Scientist: The target is the beta subunit of a C-deglycosylation enzyme from Alteromonadaceae: MTLEASVIKDDAVRSTPSGYEVDVRIAWYRSLPIACLENLSVSINEQQFTADQISIRVNDILIPVNKAGELLDEWWFTQDPITAILPTSSPLSSGETATVNVSLATRIPYIIIGPDTALVQRTDVSKEVTIQ

The starting minibinder is: HEEELKEEIFKLLIEAAKKYSSYGFKVDEDIVKEVFELALEYRNDEESFVSELKKFSNEIRKKYPMVFDILFIYVRNKLSLEELKDFLKEALKQ

In silico complex, binder last:
Amino acid sequence: MTLEASVIKDDAVRSTPSGYEVDVRIAWYRSLPIACLENLSVSINEQQFTADQISIRVNDILIPVNKAGELLDEWWFTQDPITAILPTSSPLSSGETATVNVSLATRIPYIIIGPDTALVQRTDVSKEVTIQ
Amino acid sequence: HEEELKEEIFKLLIEAAKKYSSYGFKVDEDIVKEVFELALEYRNDEESFVSELKKFSNEIRKKYPMVFDILFIYVRNKLSLEELKDFLKEALKQ
């Protein structure tokens, strides 16, 4: 099972008038509540997007990724990506290639490694994509 | 025989549904059977499988998360039925 290969698919990145949308799949073999997403950063070539710049769309709910902890009843299913929304005034055009880097931390609430402490899985993925 | 393997896998899927339950103790075996049959039918077509799985409500998918996740991995990673059985057995140890 290759968790990293599934995080970003070849067609995950789209340009929009306001920036990029990036489909990000859970970096775990089981579905988890969205509140288990503890950090997300993305780069596209040399443009860096940190968690304080990123909004996510989950099941038609749009929130800043830093507020993912407030989505207690929404799940990140293994079958569905979430969409990271990255604002920039100068996105690459459809058909251009880019290197996408995604860094995320996923809390695994049923793997306890200490008092009140669950395992946090950290995942870094780098992939060459064609902007959709 | 392949049919005996499928029967064994189905029993393990029922066990997985019973062991991990966000919503209680009563497993609807028809739901588990339907998801398994979809995985067998769409084994070579991940996108169609995902489209079929999305017809289940999010509440159902949250109620049977191990079943949906394991069968999704079976399809996505192109596991054999023997590999699926072994994966289920390992997942049930957790």
């Amino acid at each position: 099972m290759t968790l990293e290969a599934s995080v970003i698919k070849d067609d995950a990145v789209r340009s929009t008038p306001s920036g990029y949308e990036v489909d990000v799949r859970i970096a775990w073999y089981r579905s988890l509540p969205i509140a288990c997403l503890e950090n997300l950063s993305v780069s596209i070539n040399e443009q860096q997007f940190t968690a304080d710049q990123i909004s996510i769309r989950v099941n038609d709910i749009l929130i800043p990724v830093n507020k993912a902890g407030e989505l207690l009843d929404e799940w990140w299913f293994t079958q569905d990506p979430i969409t990271a929304i990255l604002p920039t005034s100068s996105p690459l055009s459809s058909g251009e290639t880019a290197t996408v880097n995604v860094s995320l931390a996923t809390r695994i609430p049923y793997i306890i490694i200490g008092p009140d402490t669950a395992l946090v899985q950290r995942t870094d993925v780098s992939k060459e994509v064609t902007i959709q | 025989h392949e049919e005996e393997l499928k029967e064994e896998i189905f029993k393990l899927l029922i066990e997985a549904a019973k062991k991990y339950s966000s919503y209680g103790f009563k497993v609807d075996e028809d739901i588990v059977k339907e998801v398994f049959e979809l995985a067998l039918e769409y084994r070579n077509d991940e996108e169609s499988f995902v489209s079929e799985l999305k017809k289940f409500s999010n509440e159902i998918r949250k109620k049977y998360p191990m079943v949906f996740d394991i069968l999704f991995i079976y399809v996505r990673n192109k596991l054999s039925l023997e590999e699926l059985k072994d994966f289920l057995k390992e997942a049930l140890k957790q």

Colleague: All structures and outcomes here come from computation, not measurement.

Scientist: How would you classify Asp69→Asn: predicted to enhance affinity, reduce it, or be neutral?

Colleague: Predicted to reduce it sharply. Asp69, on the binder's fourth helix, lies against the target's Arg30 and hydrogen-bonds to its Ser31, Thr78 and Gln79. Asparagine is similar in size but uncharged, and the variant cannot be placed reliably, suggesting the carboxylate matters. The starting design stays as the parent.

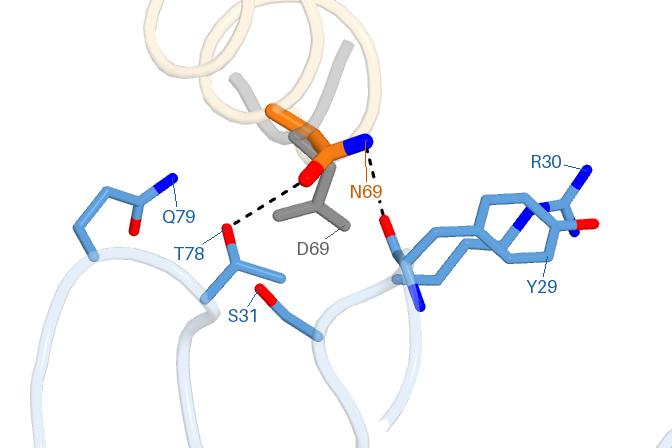
Binder Asp69→Asn near target Arg30, Ser31, Thr78 and Gln79, with the old side chain gray, the new one orange and target residues blue. Dashes in these pictures mark polar contacts in a single prediction; the text goes by what most predictions agree on, which may be fewer bonds.

Scientist: Does Ile73→Phe give the target a stronger predicted partner than the parent?

Colleague: Yes, a stronger one, and it becomes the parent. Ile73, also on helix 4, only grazes the target's Met1 and Tyr29, whereas phenylalanine rests against Tyr29, plausibly adding aromatic packing. The binder's Met66 also meets target Arg30 and its Ile70 meets Tyr29, while Asp69 trades packing against Thr78 for a salt bridge with Arg30.

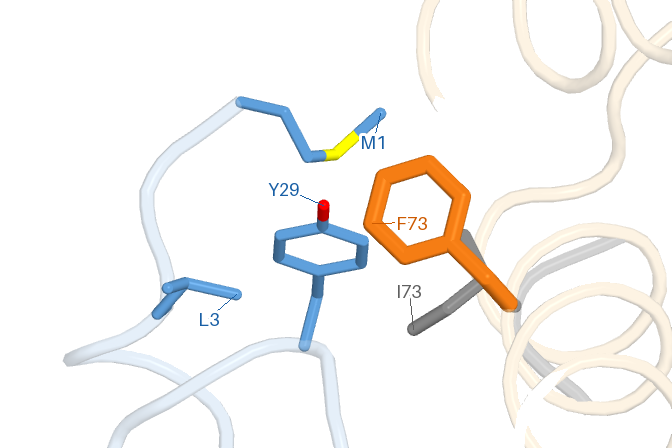
Binder Ile73→Phe near target Met1, Leu3 and Tyr29.

Scientist: If the binder carried Tyr23→Pro + Glu34→Tyr + Pro65→Ala, would predicted binding get stronger?

Colleague: Yes, it would, and all three carry forward. Positions 23, in a loop, and 34, on helix 2, make no lasting target contact before or after. Position 65 skims the target's Trp75 either way, though alanine may suit helix 4 better than proline. Binder Val50 gains contact with target Gln79, while Asn58 and Ile70 lose their contacts. No single mutation can be credited.

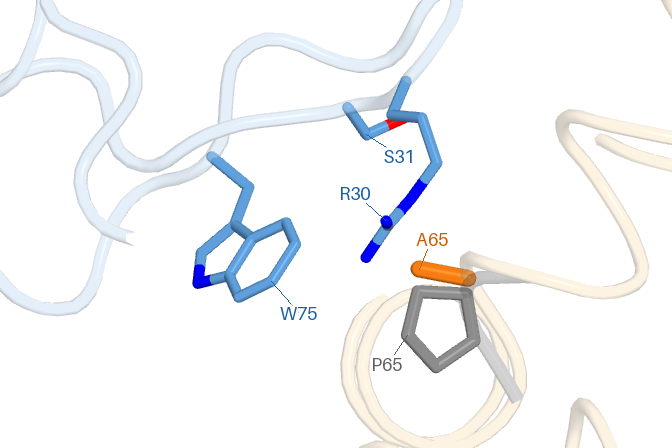
Binder Pro65→Ala near target Arg30, Ser31 and Trp75.

Scientist: Would you expect Glu46→Lys + Ala65→Gly + Phe68→Tyr to help engage the target?

Colleague: No, it should hinder engagement greatly. Glu46 on helix 3 forms a salt bridge with the target's Lys9, and lysine puts like charges together instead. Glycine may loosen helix 4, while position 68 only brushes target Gln79 with either ring. Repulsion is a plausible cause, but it isn't isolated.

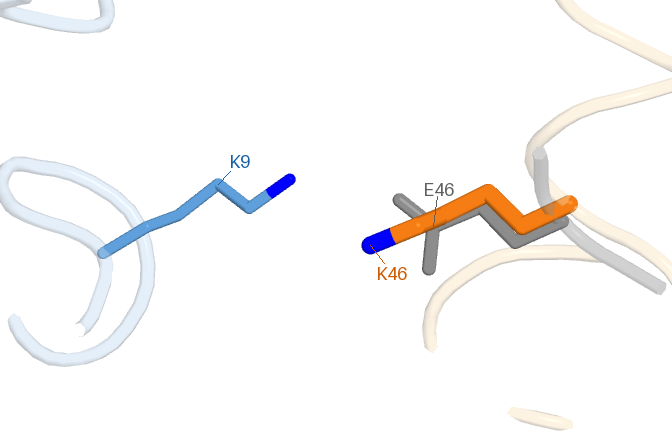
Binder Glu46→Lys near target Lys9.

Scientist: Is Val50→Tyr predicted to be affinity-enhancing, affinity-reducing or neutral?

Colleague: Affinity-reducing. Tyrosine keeps this helix 3 position against the target's Gln79 and adds a hydrogen bond to its Asp80, but binder Lys54 loses its salt bridge to that aspartate. The bulky ring may displace a more valuable interaction.

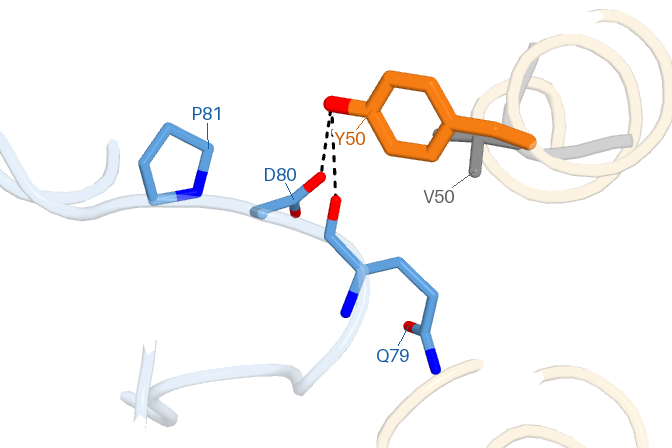
Binder Val50→Tyr near target Gln79, Asp80 and Pro81.

Scientist: Does Arg61→Tyr make a stronger predicted partner?

Colleague: No, a weaker one. Arg61 on helix 4 lies against the target's Phe77, hydrogen-bonds to Gln79 and pairs with Asp80. Tyrosine preserves the packing and hydrogen bond but cannot form the salt bridge, so charge probably matters here. The binder also loses its Glu46 salt bridge and Asp69's hydrogen bond to Gln79.

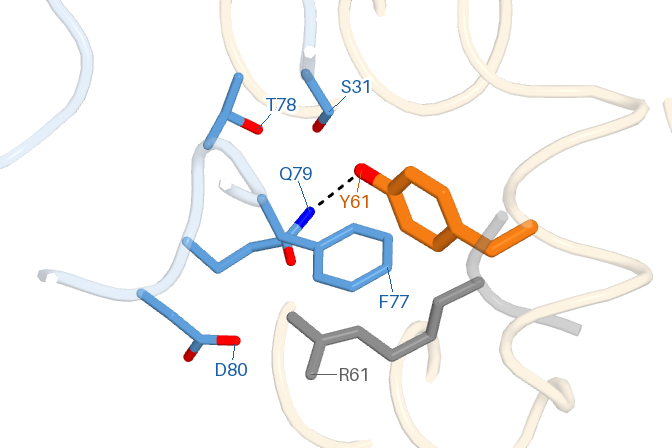
Binder Arg61→Tyr near target Phe77, Gln79 and Asp80.

Scientist: With Leu84→Ala, would modelled binding get stronger?

Colleague: No, it would stay about the same, so the parent stands. Neither side chain at this helix 5 position makes sustained contact with the target.

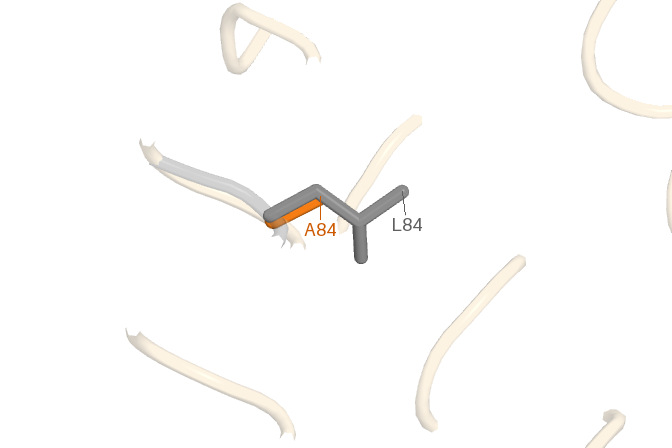
Binder Leu84→Ala, with no target residue close enough to draw.

Scientist: Would you expect Tyr20→Trp to help?

Colleague: No, predicted engagement seems unaffected. Tyr20 on helix 1 grazes the target's Arg30, while the larger tryptophan reaches its Tyr110. That new contact apparently adds little, and the mutation isn't kept.

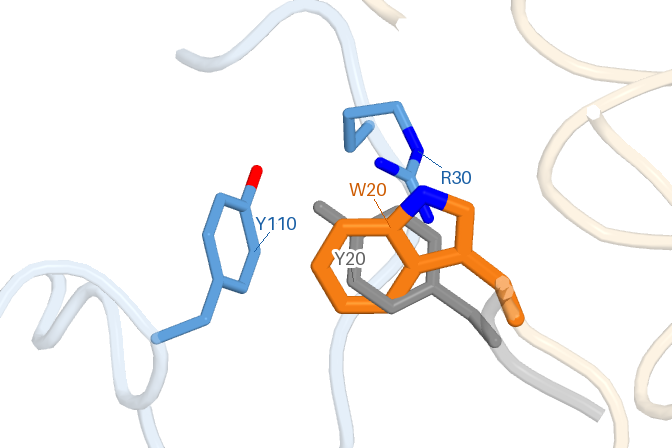
Binder Tyr20→Trp near target Arg30 and Tyr110.

Scientist: How would you classify the predicted effect of Lys62→Met + Asp69→Tyr + Phe72→Arg?

Colleague: Strongly affinity-reducing, with no dependable placement on the target. In the parent, Lys62 hydrogen-bonds to the target's Asp73 backbone and lies along Trp75 and Phe77, while Phe72 covers Thr78 and Gln79. Both change chemistry along with Asp69, so the blame can't be divided among these helix 4 positions.

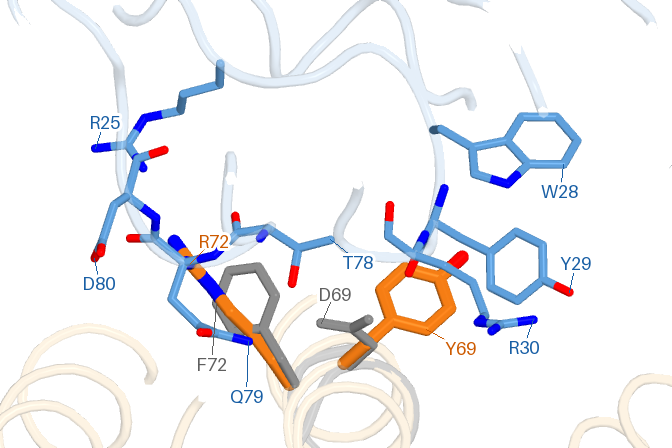
Binder Asp69→Tyr + Phe72→Arg, laid onto the parent's pose, near target Arg30, Thr78 and Gln79.

Scientist: Does Lys54→Arg + Ala91→Glu + Gln94→Met give the target a stronger predicted partner?

Colleague: No, an equivalent one, and the parent stays. Arg54 keeps the salt bridge to target Asp80 and bonds to the Gln79 backbone, but approaches the like-charged Arg25. Glu91 on helix 5 hydrogen-bonds to target Tyr29 and pairs with Arg30. Meanwhile, Met94 gives up glutamine's bond to Tyr29, and binder Glu46 loses its salt bridge. Gains and losses may cancel.

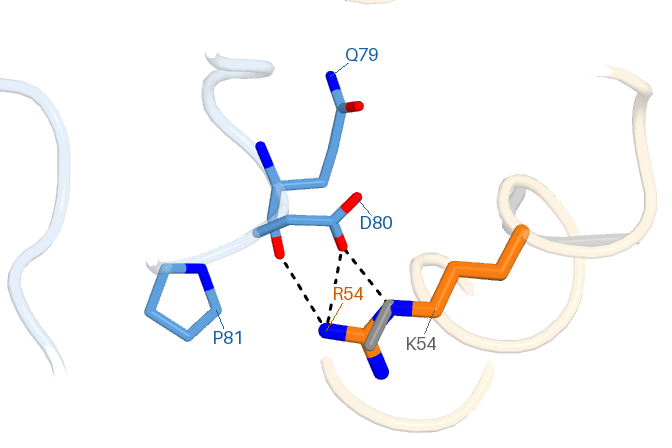
Binder Lys54→Arg near target Gln79, Asp80 and Pro81.

Scientist: If the binder carried Tyr20→Phe + Lys62→His + Asp69→Tyr, would predicted binding strengthen?

Colleague: No, it would weaken severely, and the model finds no trustworthy arrangement. Tyr20 has little contact to lose. Replacing Lys62 and the compact, charged Asp69 with rings seems the likelier cause, though this variant doesn't separate them.

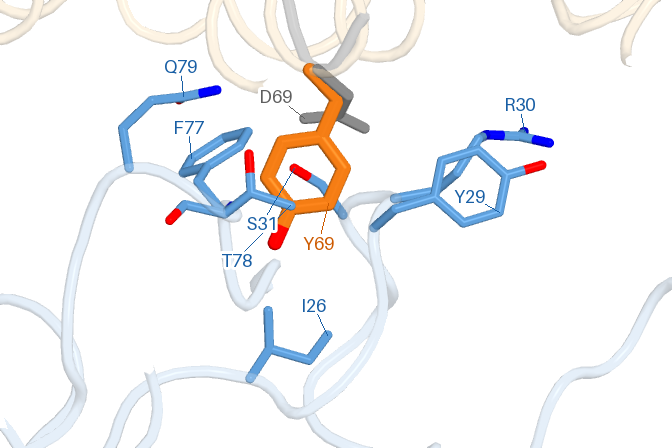
Binder Asp69→Tyr, laid onto the parent's pose, near target Arg30, Ser31, Thr78 and Gln79.

Scientist: Would you expect Ala91→Glu alone to help?

Colleague: No, computed engagement is about unchanged, so it isn't retained. Alanine scarcely reaches the target's Tyr29, whereas glutamate sits against it and forms a hydrogen bond. But binder Gln94 loses its own bond to Tyr29, so one partner seems simply to replace another.

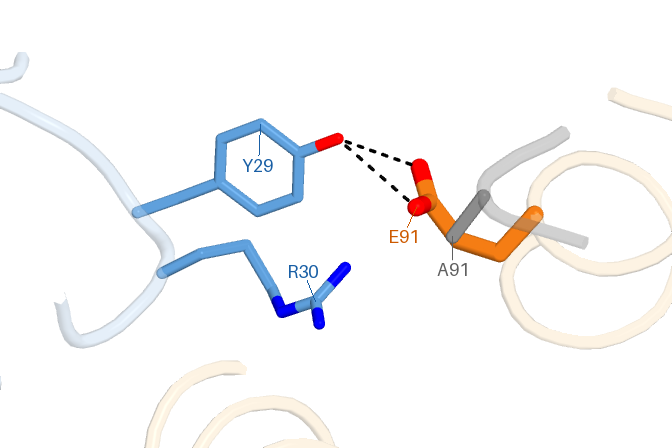
Binder Ala91→Glu near target Tyr29 and Arg30.

Scientist: What predicted class does Asp69→Gln fall into?

Colleague: Affinity-reducing, by a wide margin. Glutamine still bonds to the target's Ser31 but loses the hydrogen bonds to Thr78 and Gln79. Binder Lys54 also loses its salt bridge, and Phe87 leaves target Tyr29. A longer, neutral side chain apparently cannot tie these target loops together as aspartate does.

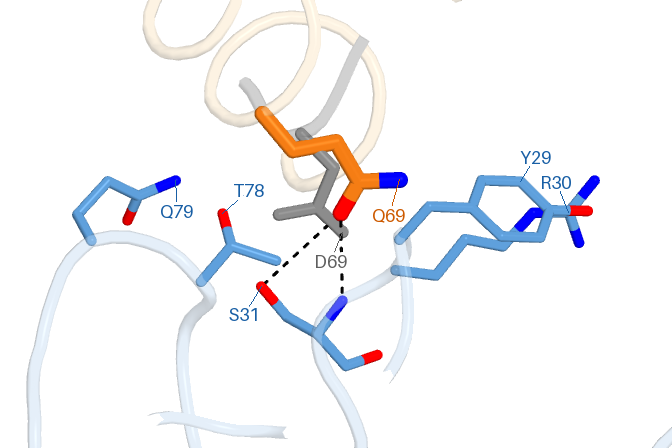
Binder Asp69→Gln near target Arg30, Ser31, Thr78 and Gln79.

Scientist: Does Lys62→Asn make a stronger predicted partner?

Colleague: No, a much weaker one. Asparagine still touches the target's Trp75 but loses Phe77 and the bond to the Asp73 backbone. Lysine's length probably lets it span both rings and deliver its amino group to the backbone.

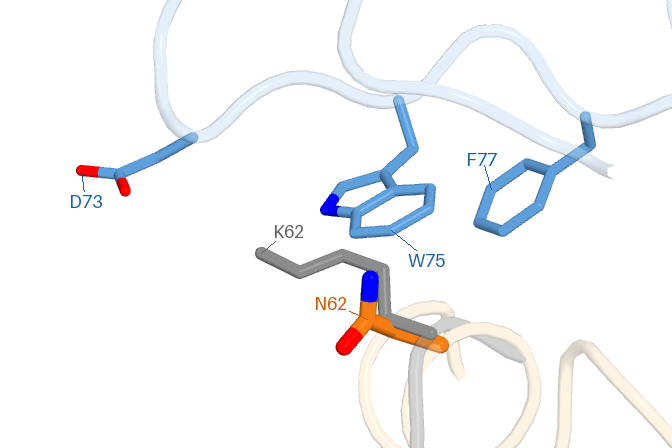
Binder Lys62→Asn near target Asp73, Trp75 and Phe77.

Scientist: With Tyr20→Pro + Lys62→Pro + Phe72→Asn, would modelled binding get stronger?

Colleague: No, it would weaken greatly. Pro62 contacts the target's Trp75 and Phe77 but cannot donate a hydrogen bond to Asp73. Asn72 only skims target Thr78 and Gln79, Pro20 has no stable contact, and binder Glu46 loses its salt bridge. Both prolines may also disturb their helices, so several causes are possible.

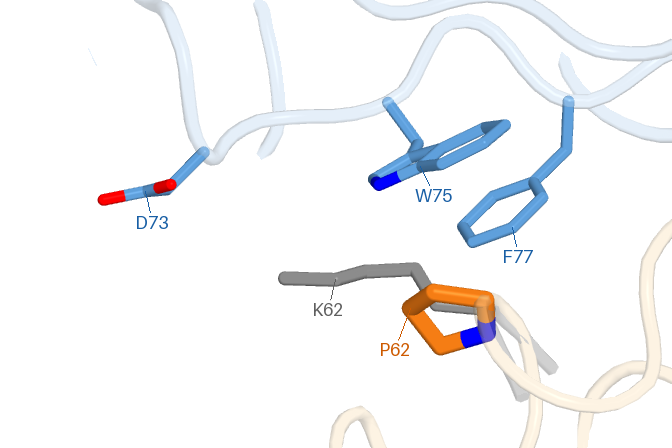
Binder Lys62→Pro near target Asp73, Trp75 and Phe77.

Scientist: Would you expect Asp69→Asn to help in the current parent?

Colleague: No, it should hinder engagement badly here too. Asparagine retains hydrogen bonds to the target's Ser31, Thr78 and Gln79 but loses the one to the Ser31 backbone. Binder Lys54, Phe87 and Gln94 lose contacts as well. Similar shape seems insufficient without the negative charge.

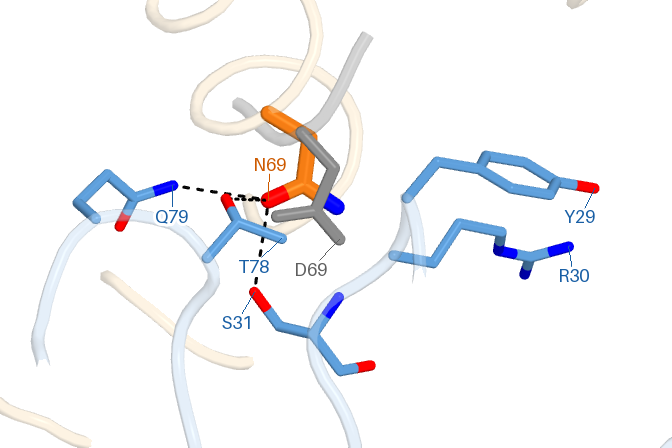
Binder Asp69→Asn near target Arg30, Ser31, Thr78 and Gln79.

Scientist: Which design comes out best overall?

Colleague: The one carrying Tyr23→Pro + Glu34→Tyr + Pro65→Ala + Ile73→Phe, which is predicted to bind far better than the start, with a confidently modelled interface: HEEELKEEIFKLLIEAAKKYSSPGFKVDEDIVKYVFELALEYRNDEESFVSELKKFSNEIRKKYAMVFDILFFYVRNKLSLEELKDFLKEALKQ

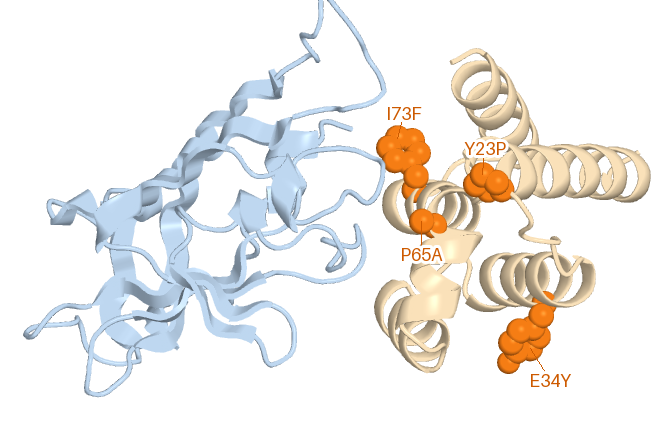
The final complex, with the target pale blue, the binder pale orange and side chains that differ from the start as orange spheres.

Scientist: What does this target want from a binder?

Colleague: The predictions favor a helix that presents precise polar groups to the target's loops. On the binder, that means a short, negative Asp69 linking target Ser31, Thr78 and Gln79, a long Lys62 crossing Trp75 and Phe77 to the Asp73 backbone, and a positive Arg61 facing Asp80. Lysine or arginine at binder position 54 also pairs with Asp80, and Glu46 complements target Lys9, though neither position is tested alone.

Around these, the binder's Val50, Leu53 and Phe72 provide nonpolar packing against target Gln79, Met66 against Arg30, and Phe87 against Tyr29. Phenylalanine is favored over isoleucine at 73, although its contact with Tyr29 doesn't persist in the final model.

The predictions argue against neutralizing or enlarging Asp69, shortening Lys62, or putting tyrosine at 50 or 61, and more tentatively against like charges near the target's Lys9 and proline or glycine within helices. Extra contacts from binder positions 20 and 91 bring no clear predicted gain.